Mutating an antibody Fv against a bacterial sensory transduction regulator

The target is a bacterial sensory transduction regulator from Prevotellaceae: MAFIEKLEEYLKKEGYLPEMTEFGLQFKSENLDFLSFRDDQDELFLNLFFPQIFEVTEENRQDVLVAIDKANTEVKVAKSSVRFNNAVWVGVEMLLSETYDLGDIVPRALNMMKYYRDVFYHAYAETPSGKAAIEAAQQAEKK

The starting Fv, with its heavy chain (HC) and light chain (LC) each numbered sequentially: VH: QVQLVQSGAEVKKPGSSVKVSCKASGGSFTSYFIHWVRQAPGQGLEWIGRIDAKSGKTNYNQKFKGRATITADKSTSTAYMELSSLRSEDTAVYYCARLGKSKIYVFEYWGQGTLVTVSS VL: QIQLTQSPSSLSASVGDRVTITCSASSSIIFNYWYQQKPGKAPKAWIYYASNLVSGVPSRFSGSGSGTDYTLTISSLQPEDFATYYCQQHGFRVSTFGGGTKVEIK

Here is the predicted structure of the unmutated complex.
């Protein structure tokens, strides 16, 4: 049984209602979308992703990279990068021993990725682009 | 080498159904999904739906839900797309397509296309 | 379900012209692709992940974009480039094509 199918069984057992696709698994946790990509070449490798937490544009790219670097420094295990040339993705990617326990790993990984998002948002809010977005929102609220 | 070979052209009357076949060779049939895409004359590409050849699970473009039925036969490595309640606007070339092995997830393999003509 | 709007729907251009085609998504997409199609033929994959050329695609083609807005550019149009170009998004369950952009000889 491939690792992605073992992950699917775990998620079903825990009540997540995962959906298998040709890319991997999609599931929800607390109304947030999470993914795991299929990799049948490596059965001792876990990947979990919290996709598209922030849109990347030409205008904000430099400030996004600064916020990524800060959040990557501050948060253990969960890290982010710009993926598929369009958005910030948070991931937990880890090597597994043959005696891994998904019950020890998956809930903690999901929580770490949710926490990472909050750290990233605060870091981005301190950049020039983030400050500009806050000011624009405050001006719109006055109207 | 991966090949997708489709059934021949069909002429149908409005209100009838058509079932197009797509036989896959050169790879593991159950390791991939088969997608169906159509193109009306002079018009763009339109994704119809897909099937997981292993589980039989399907997903459809909402436009075709209720009229399109996609099935697979593992024993013959063949996928089928049936479209019911045909109308003249269903006249199109129907393609089956499959992703390549690479993780770039493009439609690398396409069938030759099946012309379905709906006329009275 | 995500909708893709291509612009323009058609254009006329001469050999050597710079051509730009746009694709706008109704919401953020995971995978942006471009396909080239010539009359009577199945589409061919052309650009993947917004900006990467499929093997064998000439370097005069480029792609760019992120979020909801993507472009395909031909820096110096050649006779073999007269075709219809489709953008595509490929989600985990459903896929969507843009309406296509037909590039014609002026």
């Amino acid at each position: 049984m491939a690792f992605i199918e073992k992950l699917e069984e775990y998620l079903k057992k825990e009540g997540y209602l995962p959906e298998m696709t040709e890319f991997g698994l999609q599931f929800k946790s607390e109304n947030l979308d999470f993914l795991s990509f299929r990799d049948d070449q490596d059965e001792l490798f876990l990947n979990l992703f919290f996709p598209q937490i922030f849109e990347v544009t030409e205008e904000n790219r430099q400030d996004v990279l600064v916020a990524i670097d800060k959040a990557n420094t501050e948060v253990k295990v969960a890290k982010s990068s710009v993926r598929f040339n369009n958005a910030v993705w948070v991931g937990v990617e880890m090597l597994l021993s043959e005696t891994y326990d998904l019950g020890d790993i998956v809930p903690r990984a999901l929580n770490m990725m949710k926490y990472y998002r909050d750290v990233f948002y605060h870091a981005y809010a301190e950049t020039p682009s983030g400050k500009a977005a806050i000011e624009a929102a405050q001006q719109a609220e006055k109207k | 080498q991966v090949q997708l070979v489709q059934s021949g052209a069909e002429v149908k009357k409005p209100g009838s159904s058509v079932k197009v076949s797509c036989k896959a060779s050169g790879g593991s049939f159950t390791s991939y999904f088969i997608h169906w895409v159509r193109q009306a004359p002079g018009q763009g590409l339109e994704w119809i739906g897909r099937i997981d050849a292993k589980s039989g699970k399907t997903n459809y473009n909402q436009k075709f839900k209720g009229r399109a039925t996609i099935t697979a036969d593992k024993s013959t490595s063949t996928a089928y797309m049936e479209l019911s309640s045909l109308r003249s606007e269903d006249t199109a070339v129907y393609y089956c397509a499959r992703l390549g092995k690479s993780k770039i997830y493009v439609f690398e393999y396409w069938g030759q296309g099946t012309l379905v003509t709906v006329s009275s | 379900q995500i909708q893709l709007t291509q612009s323009p729907s058609s254009l006329s251009a001469s050999v050597g012209d710079r051509v730009t085609i746009t694709c706008s998504a109704s919401s953020s997409i995971i995978f942006n692709y471009w396909y080239q199609q010539k009359p009577g033929k199945a589409p061919k994959a052309w650009i993947y992940y917004a900006s990467n050329l499929v093997s064998g695609v000439p370097s005069r083609f480029s792609g760019s974009g992120s979020g909801t807005d993507y472009t395909l550019t031909i820096s110096s149009l050649q006779p073999e480039d007269f075709a219809t170009y489709y953008c595509q998004q490929h989600g985990f369950r459903v896929s969507t094509f843009g309406g296509g952009t037909k590039v014609e000889i002026k």

Every structure and outcome here comes from computational prediction, and none from measurement.

Round 1. LC I29V+I30L gives a predicted gain and becomes the parent, the design on which further mutations are made. In CDR-L1, V29 keeps a backbone hydrogen bond to target Q52 and adds one to target N85, while L30 takes over the packing against target W89. LC F92 loses contact with target F37. The reshaped aliphatic side chains may seat the loop better, though their effects cannot be separated.

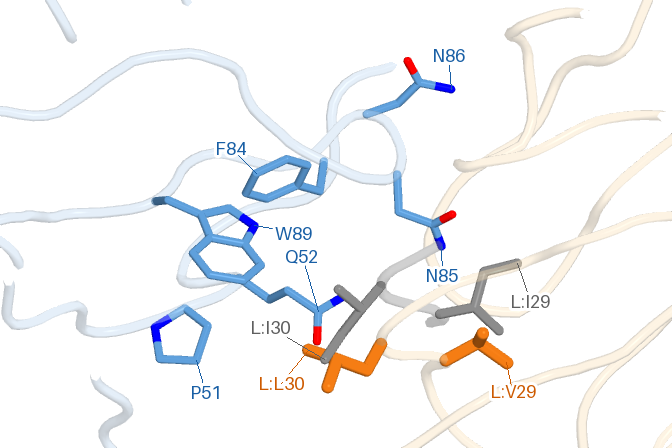
LC I29V+I30L beside target Q52, N85 and W89, with old side chains gray, new ones orange and target residues blue. Dashes in these pictures mark polar contacts in a single prediction; a bond that most other predictions lack is treated as absent in the text.

Round 2. LC F31I+G91L brings a large predicted loss and is discarded. LC F31 lies against target F23 and F84, whereas isoleucine only grazes target N85. LC L91 gains packing with target F23, but neighbouring LC F92 loses it. Aliphatic contact seems a poor substitute for rings on this aromatic surface.

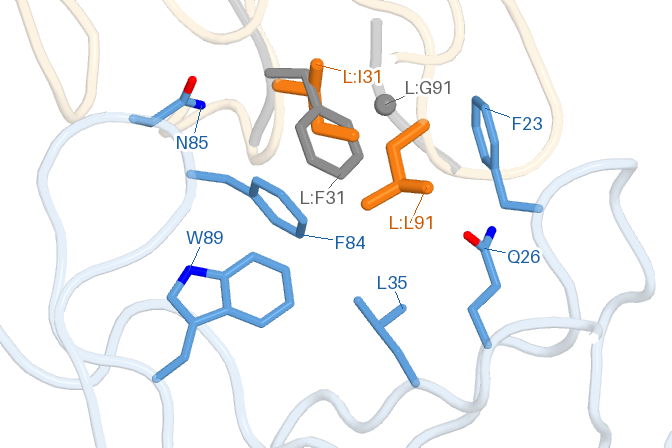
LC F31I+G91L near target F23, F84 and N85.

Round 3. LC V29I+R93T leaves predicted binding about the same, and the parent stays. Restoring LC I29 removes its backbone hydrogen bond to target N85, and LC F92 regains target F37. LC T93 still touches target E19 but cannot form arginine's salt bridge. That bridge appears dispensable, unless the mutations offset each other.

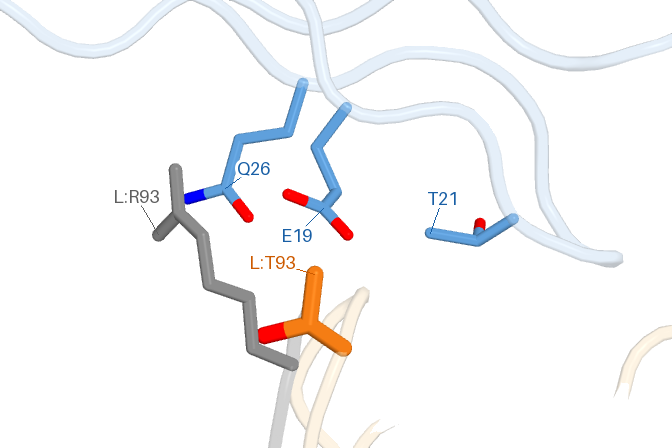
LC R93T with target E19, T21 and Q26.

Round 4. With HC F33H + LC Y49K, predicted binding is much weaker, and neither is kept. HC H33 still meets target T21 and E22, and LC K49 still meets target F84. However, LC N32, A50 and Y70 lose contacts with target N85, while HC K103 gains a salt bridge to target D39. The more polar replacements may pack less well against the same neighbours.

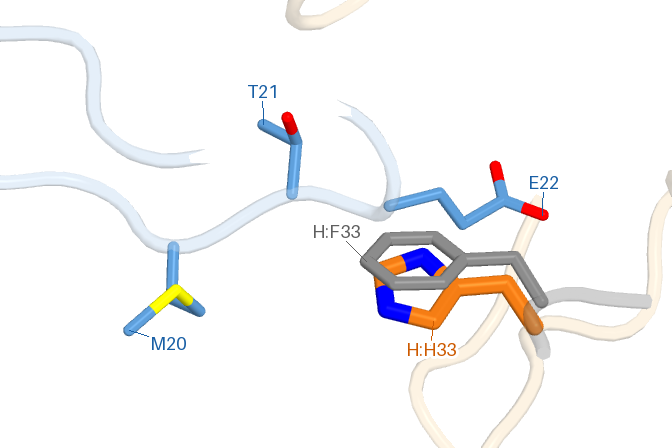
HC F33H beside target M20, T21 and E22.

Round 5. LC L30Y+F31L is a far poorer predicted binder and is dropped. LC Y30 leaves target W89 for L35, P51 and Q52 and forms a backbone hydrogen bond to target N85, while LC V29 loses its bond to target Q52. LC L31 still reaches target F23 and F84. A loop displaced by tyrosine, the missing phenyl ring, or both could be responsible.

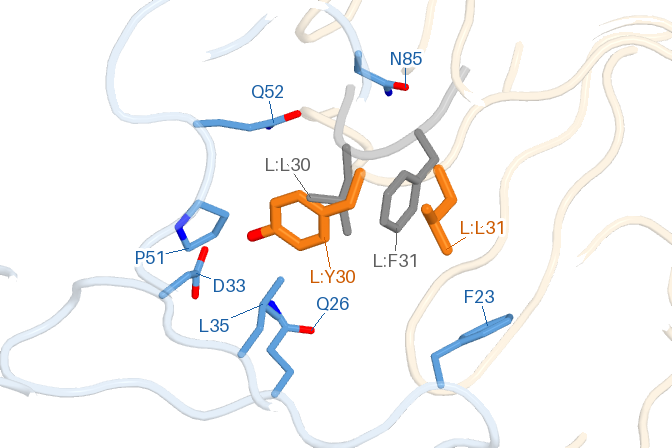
LC L30Y+F31L among target F23, L35, P51 and Q52.

Round 6. LC F31I+A50N is predicted to impair binding severely, so the parent stands. In the parent, LC F31 rests against target F23 and F84, and LC A50 fits against target N85 with a backbone hydrogen bond. The mutant cannot be placed reliably on the target, so there are no new contacts to explain the loss.

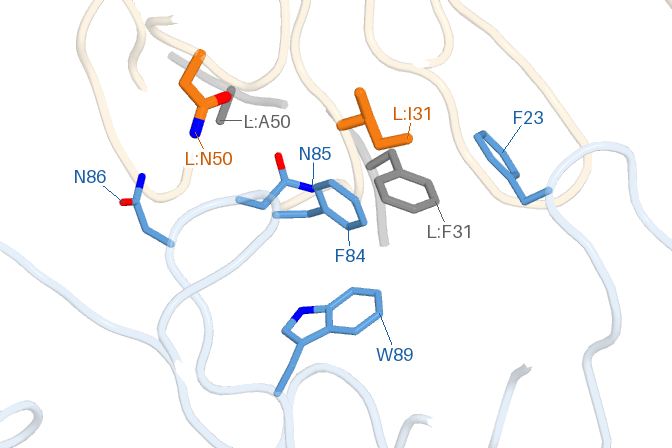
LC F31I+A50N shown with target F23, F84 and N85.

Round 7. HC D52N+E108D is predicted to improve binding, and both mutations are carried forward. HC D52 has no stable target contact, and asparagine only brushes target M20. HC position 108 has none before or after. Elsewhere, HC K57 gains contact with target E19, LC F92 trades target F23 for D33, and LC Y70 loses its packing with target N85. Removing a negative charge near an acidic surface may help, but direct contacts do not explain the gain.

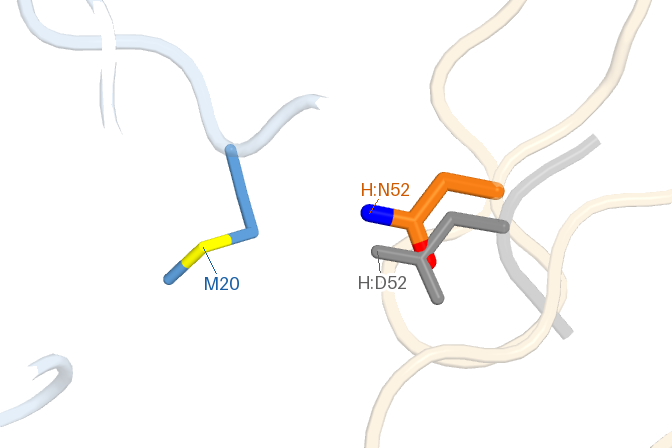
HC D52N next to target M20.

Round 8. Predicted binding is stronger with HC L99I + LC H90K, which becomes the parent. HC I99 touches target E22 as leucine does. LC position 90 exchanges packing against target F23 for a salt bridge to target E22. LC L30 and A50 gain backbone hydrogen bonds to target N85, although HC K54 now approaches the like-charged target R38. The salt bridge is a plausible cause, but the lysine is not tested alone.

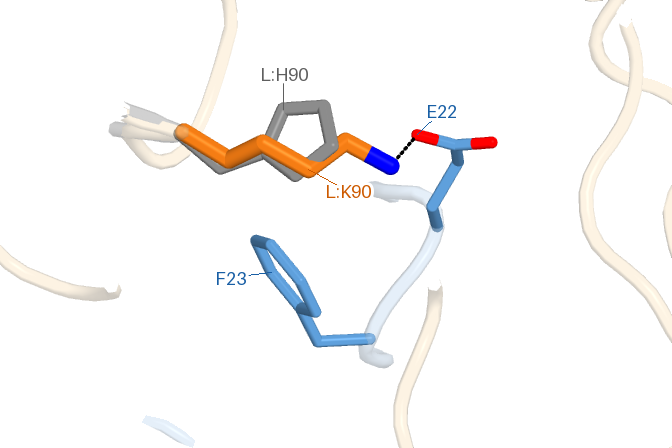
LC H90K with target E22 and F23.

Round 9. HC Y105F + LC L30K produces a predicted loss and is set aside. Without its hydroxyl, HC residue 105 keeps target E22 and F23 but loses target F37. LC K30 forms a salt bridge to target D33, giving up packing with target W89 and the backbone bond to target N85. Although HC R50 also pairs with target E19, the added charge pairs apparently do not repay the lost fit.

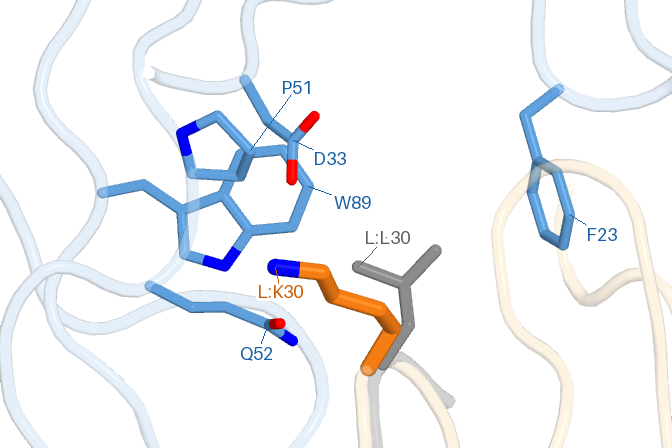
LC L30K near target D33, Q52 and W89.

Round 10. A large predicted loss follows HC Y105L + LC Y49R, leaving the parent in place. HC L105 retains target F23 but no longer reaches target E22 or F37. LC R49 lies against target F84, as tyrosine does. LC L30 loses its bond to target Q52 and LC F31 its contact with target W89, while new contacts to target E19 and N85 appear elsewhere. Either tyrosine may supply a broad face that its replacement lacks.

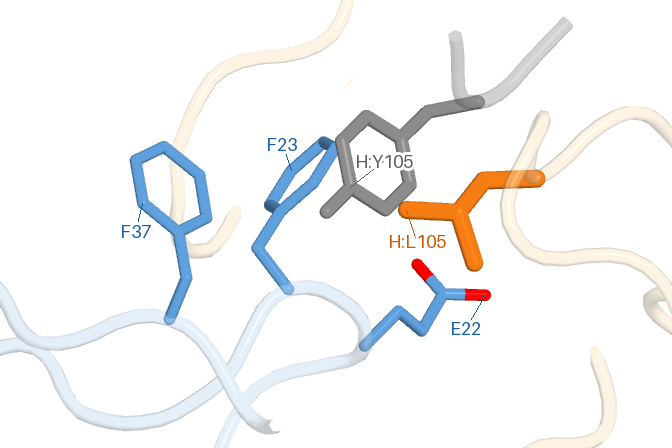
HC Y105L beside target E22, F23 and F37.

Round 11. HC I99Y + LC Y49R makes a much poorer predicted binder and is not kept. The parent has HC I99 against target E22 and LC Y49 against target F84, but the mutant yields no dependable binding geometry. Crowding by the new tyrosine or a charge beside target F84 can only be conjectured.

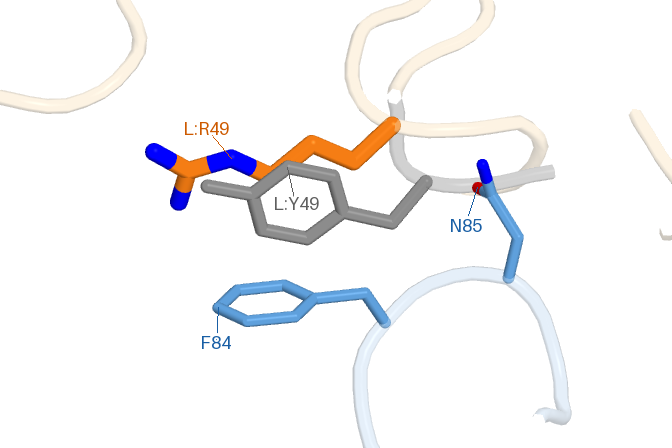
LC Y49R shown with target F84 and N85.

Round 12. LC F31L+S51G weakens predicted binding and is discarded. LC L31 keeps target F23 and F84 but misses target W89, which phenylalanine reaches in this parent. Glycine removes the hydrogen bond from LC S51 to target N86. Either loss could matter, and new contact between LC L30 and target F23 does not appear to compensate.

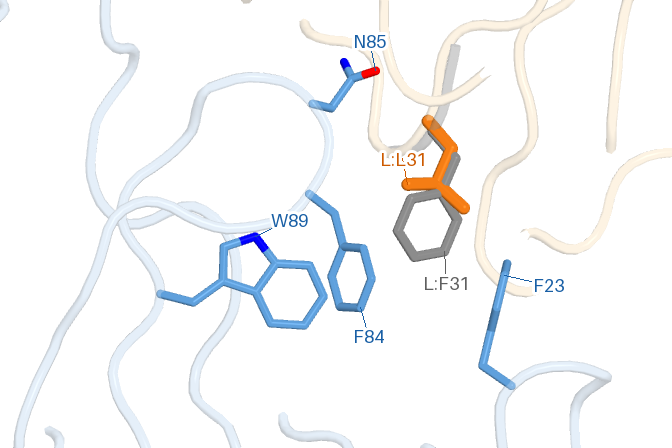
LC F31L among target F23, F84 and W89.

Round 13. LC F31Y+R93H is predicted to impair binding, and the parent remains. LC Y31 preserves the contacts with target F23, F84 and W89. LC H93 keeps the packing with target E19 and the hydrogen bond to target Q26, but loses the salt bridge. Because an earlier parent tolerates losing that bridge in round 3, suspicion falls on the added hydroxyl in a hydrophobic site, though this is unproven.

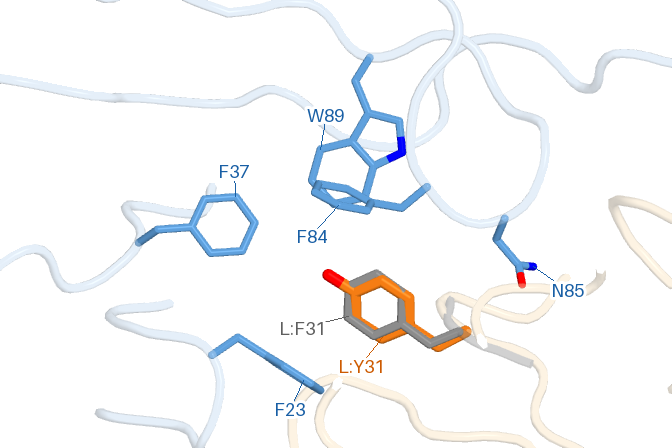
LC F31Y with target F23, F84 and W89.

Round 14. Predicted binding is weaker for LC S28H+F92L, which is dropped. LC H28 maintains serine's hydrogen bond to target E55 and adds packing there. LC L92 keeps target Q26 and L35 but exchanges target D33 for T21 and F23, and LC L30 loses its backbone bond to target N85. The contacts offer no clear cause, and touching more residues need not mean fitting better.

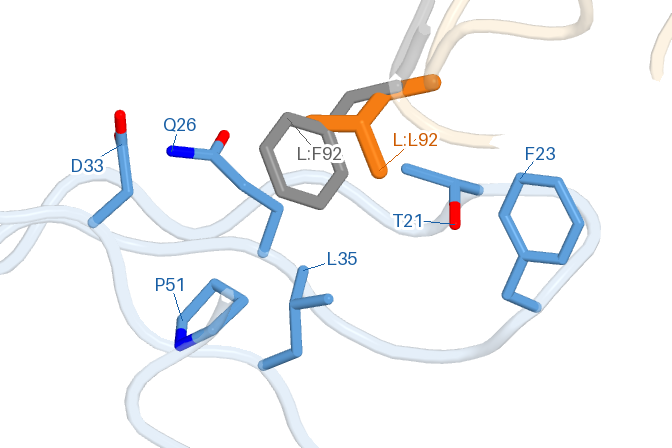
LC F92L near target F23, Q26, D33 and L35.

Round 15. LC F31L+F92H incurs a large predicted loss and is not retained. LC L31 again misses target W89, while LC H92 keeps target Q26 but loses D33 and L35. The hydrogen bond from LC S51 to target N86 also disappears. Replacing both phenyl rings probably removes too much hydrophobic packing.

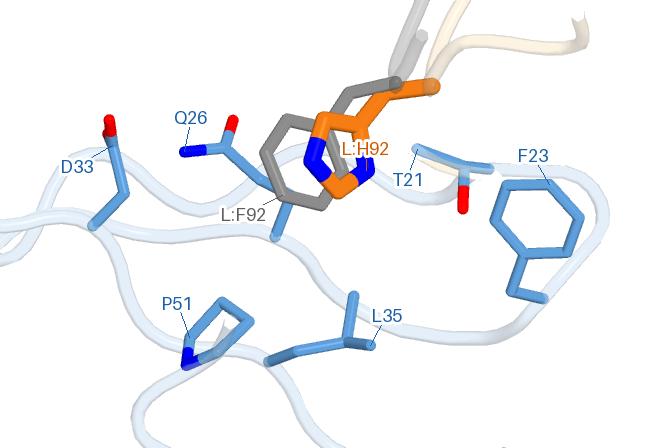
LC F92H beside target Q26, D33 and L35.

Round 16. HC K57A + LC N32H is roughly neutral for predicted binding, so the parent is kept. Alanine gives up the contact of HC K57 with target E19. LC H32 preserves the backbone hydrogen bond to target N85, an interaction that needs no particular side chain, although LC L30 and A50 lose theirs. Both positions seem tolerant of these changes.

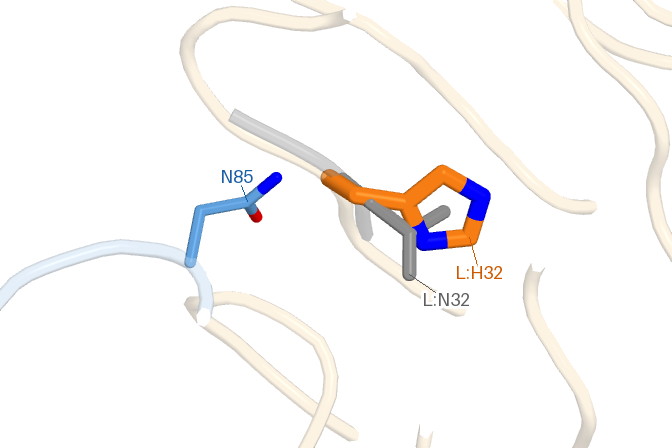
LC N32H next to target N85.

The best design is the parent from round 8, a far better predicted binder than the starting Fv. It carries HC D52N+L99I+E108D and LC I29V+I30L+H90K.

Its sequence: VH: QVQLVQSGAEVKKPGSSVKVSCKASGGSFTSYFIHWVRQAPGQGLEWIGRINAKSGKTNYNQKFKGRATITADKSTSTAYMELSSLRSEDTAVYYCARIGKSKIYVFDYWGQGTLVTVSS VL: QIQLTQSPSSLSASVGDRVTITCSASSSVLFNYWYQQKPGKAPKAWIYYASNLVSGVPSRFSGSGSGTDYTLTISSLQPEDFATYYCQQKGFRVSTFGGGTKVEIK

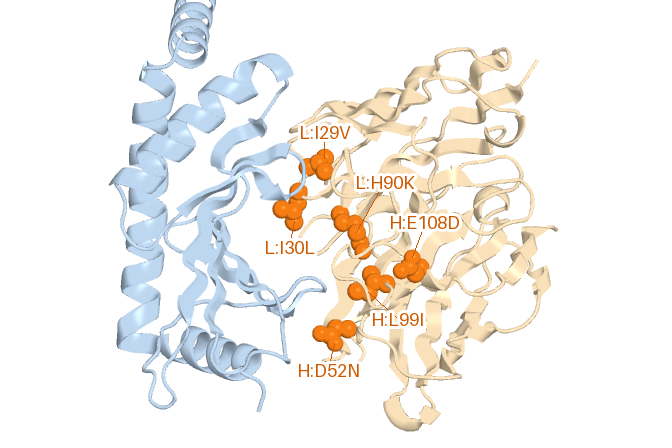
The final complex, with the target pale blue, the binder pale orange and side chains that differ from the start as orange spheres.

Against this target, the predictions favor hydrophobic, largely aromatic cover for target F23, F84 and W89. LC F31 spans that patch, flanked by LC L30 at target W89, LC Y49 at target F84 and HC Y105 at target F23 and F37. LC F92 extends the packing to target L35. They also favor polar partners for target E22, which takes a salt bridge from LC K90 and a hydrogen bond from HC H35, with HC F33 and I99 packed alongside. The CDR-L1 backbone bonds to target Q52 and N85, and the small LC A50 and S51 meet target N85 and N86. A neutral amide at HC position 52 accompanies a predicted gain, whereas the positive charges of HC K57 and LC R93 near target E19 seem less important.

The predictions disfavor replacing LC F31 with isoleucine, leucine or even tyrosine, placing a positive charge at LC position 49, putting tyrosine or lysine at LC position 30 or tyrosine at HC position 99, and trimming HC Y105 or LC F92. Since every mutation is tested with a partner, these preferences are inferences, firmest where predicted losses recur with different partners, as at LC positions 31 and 49.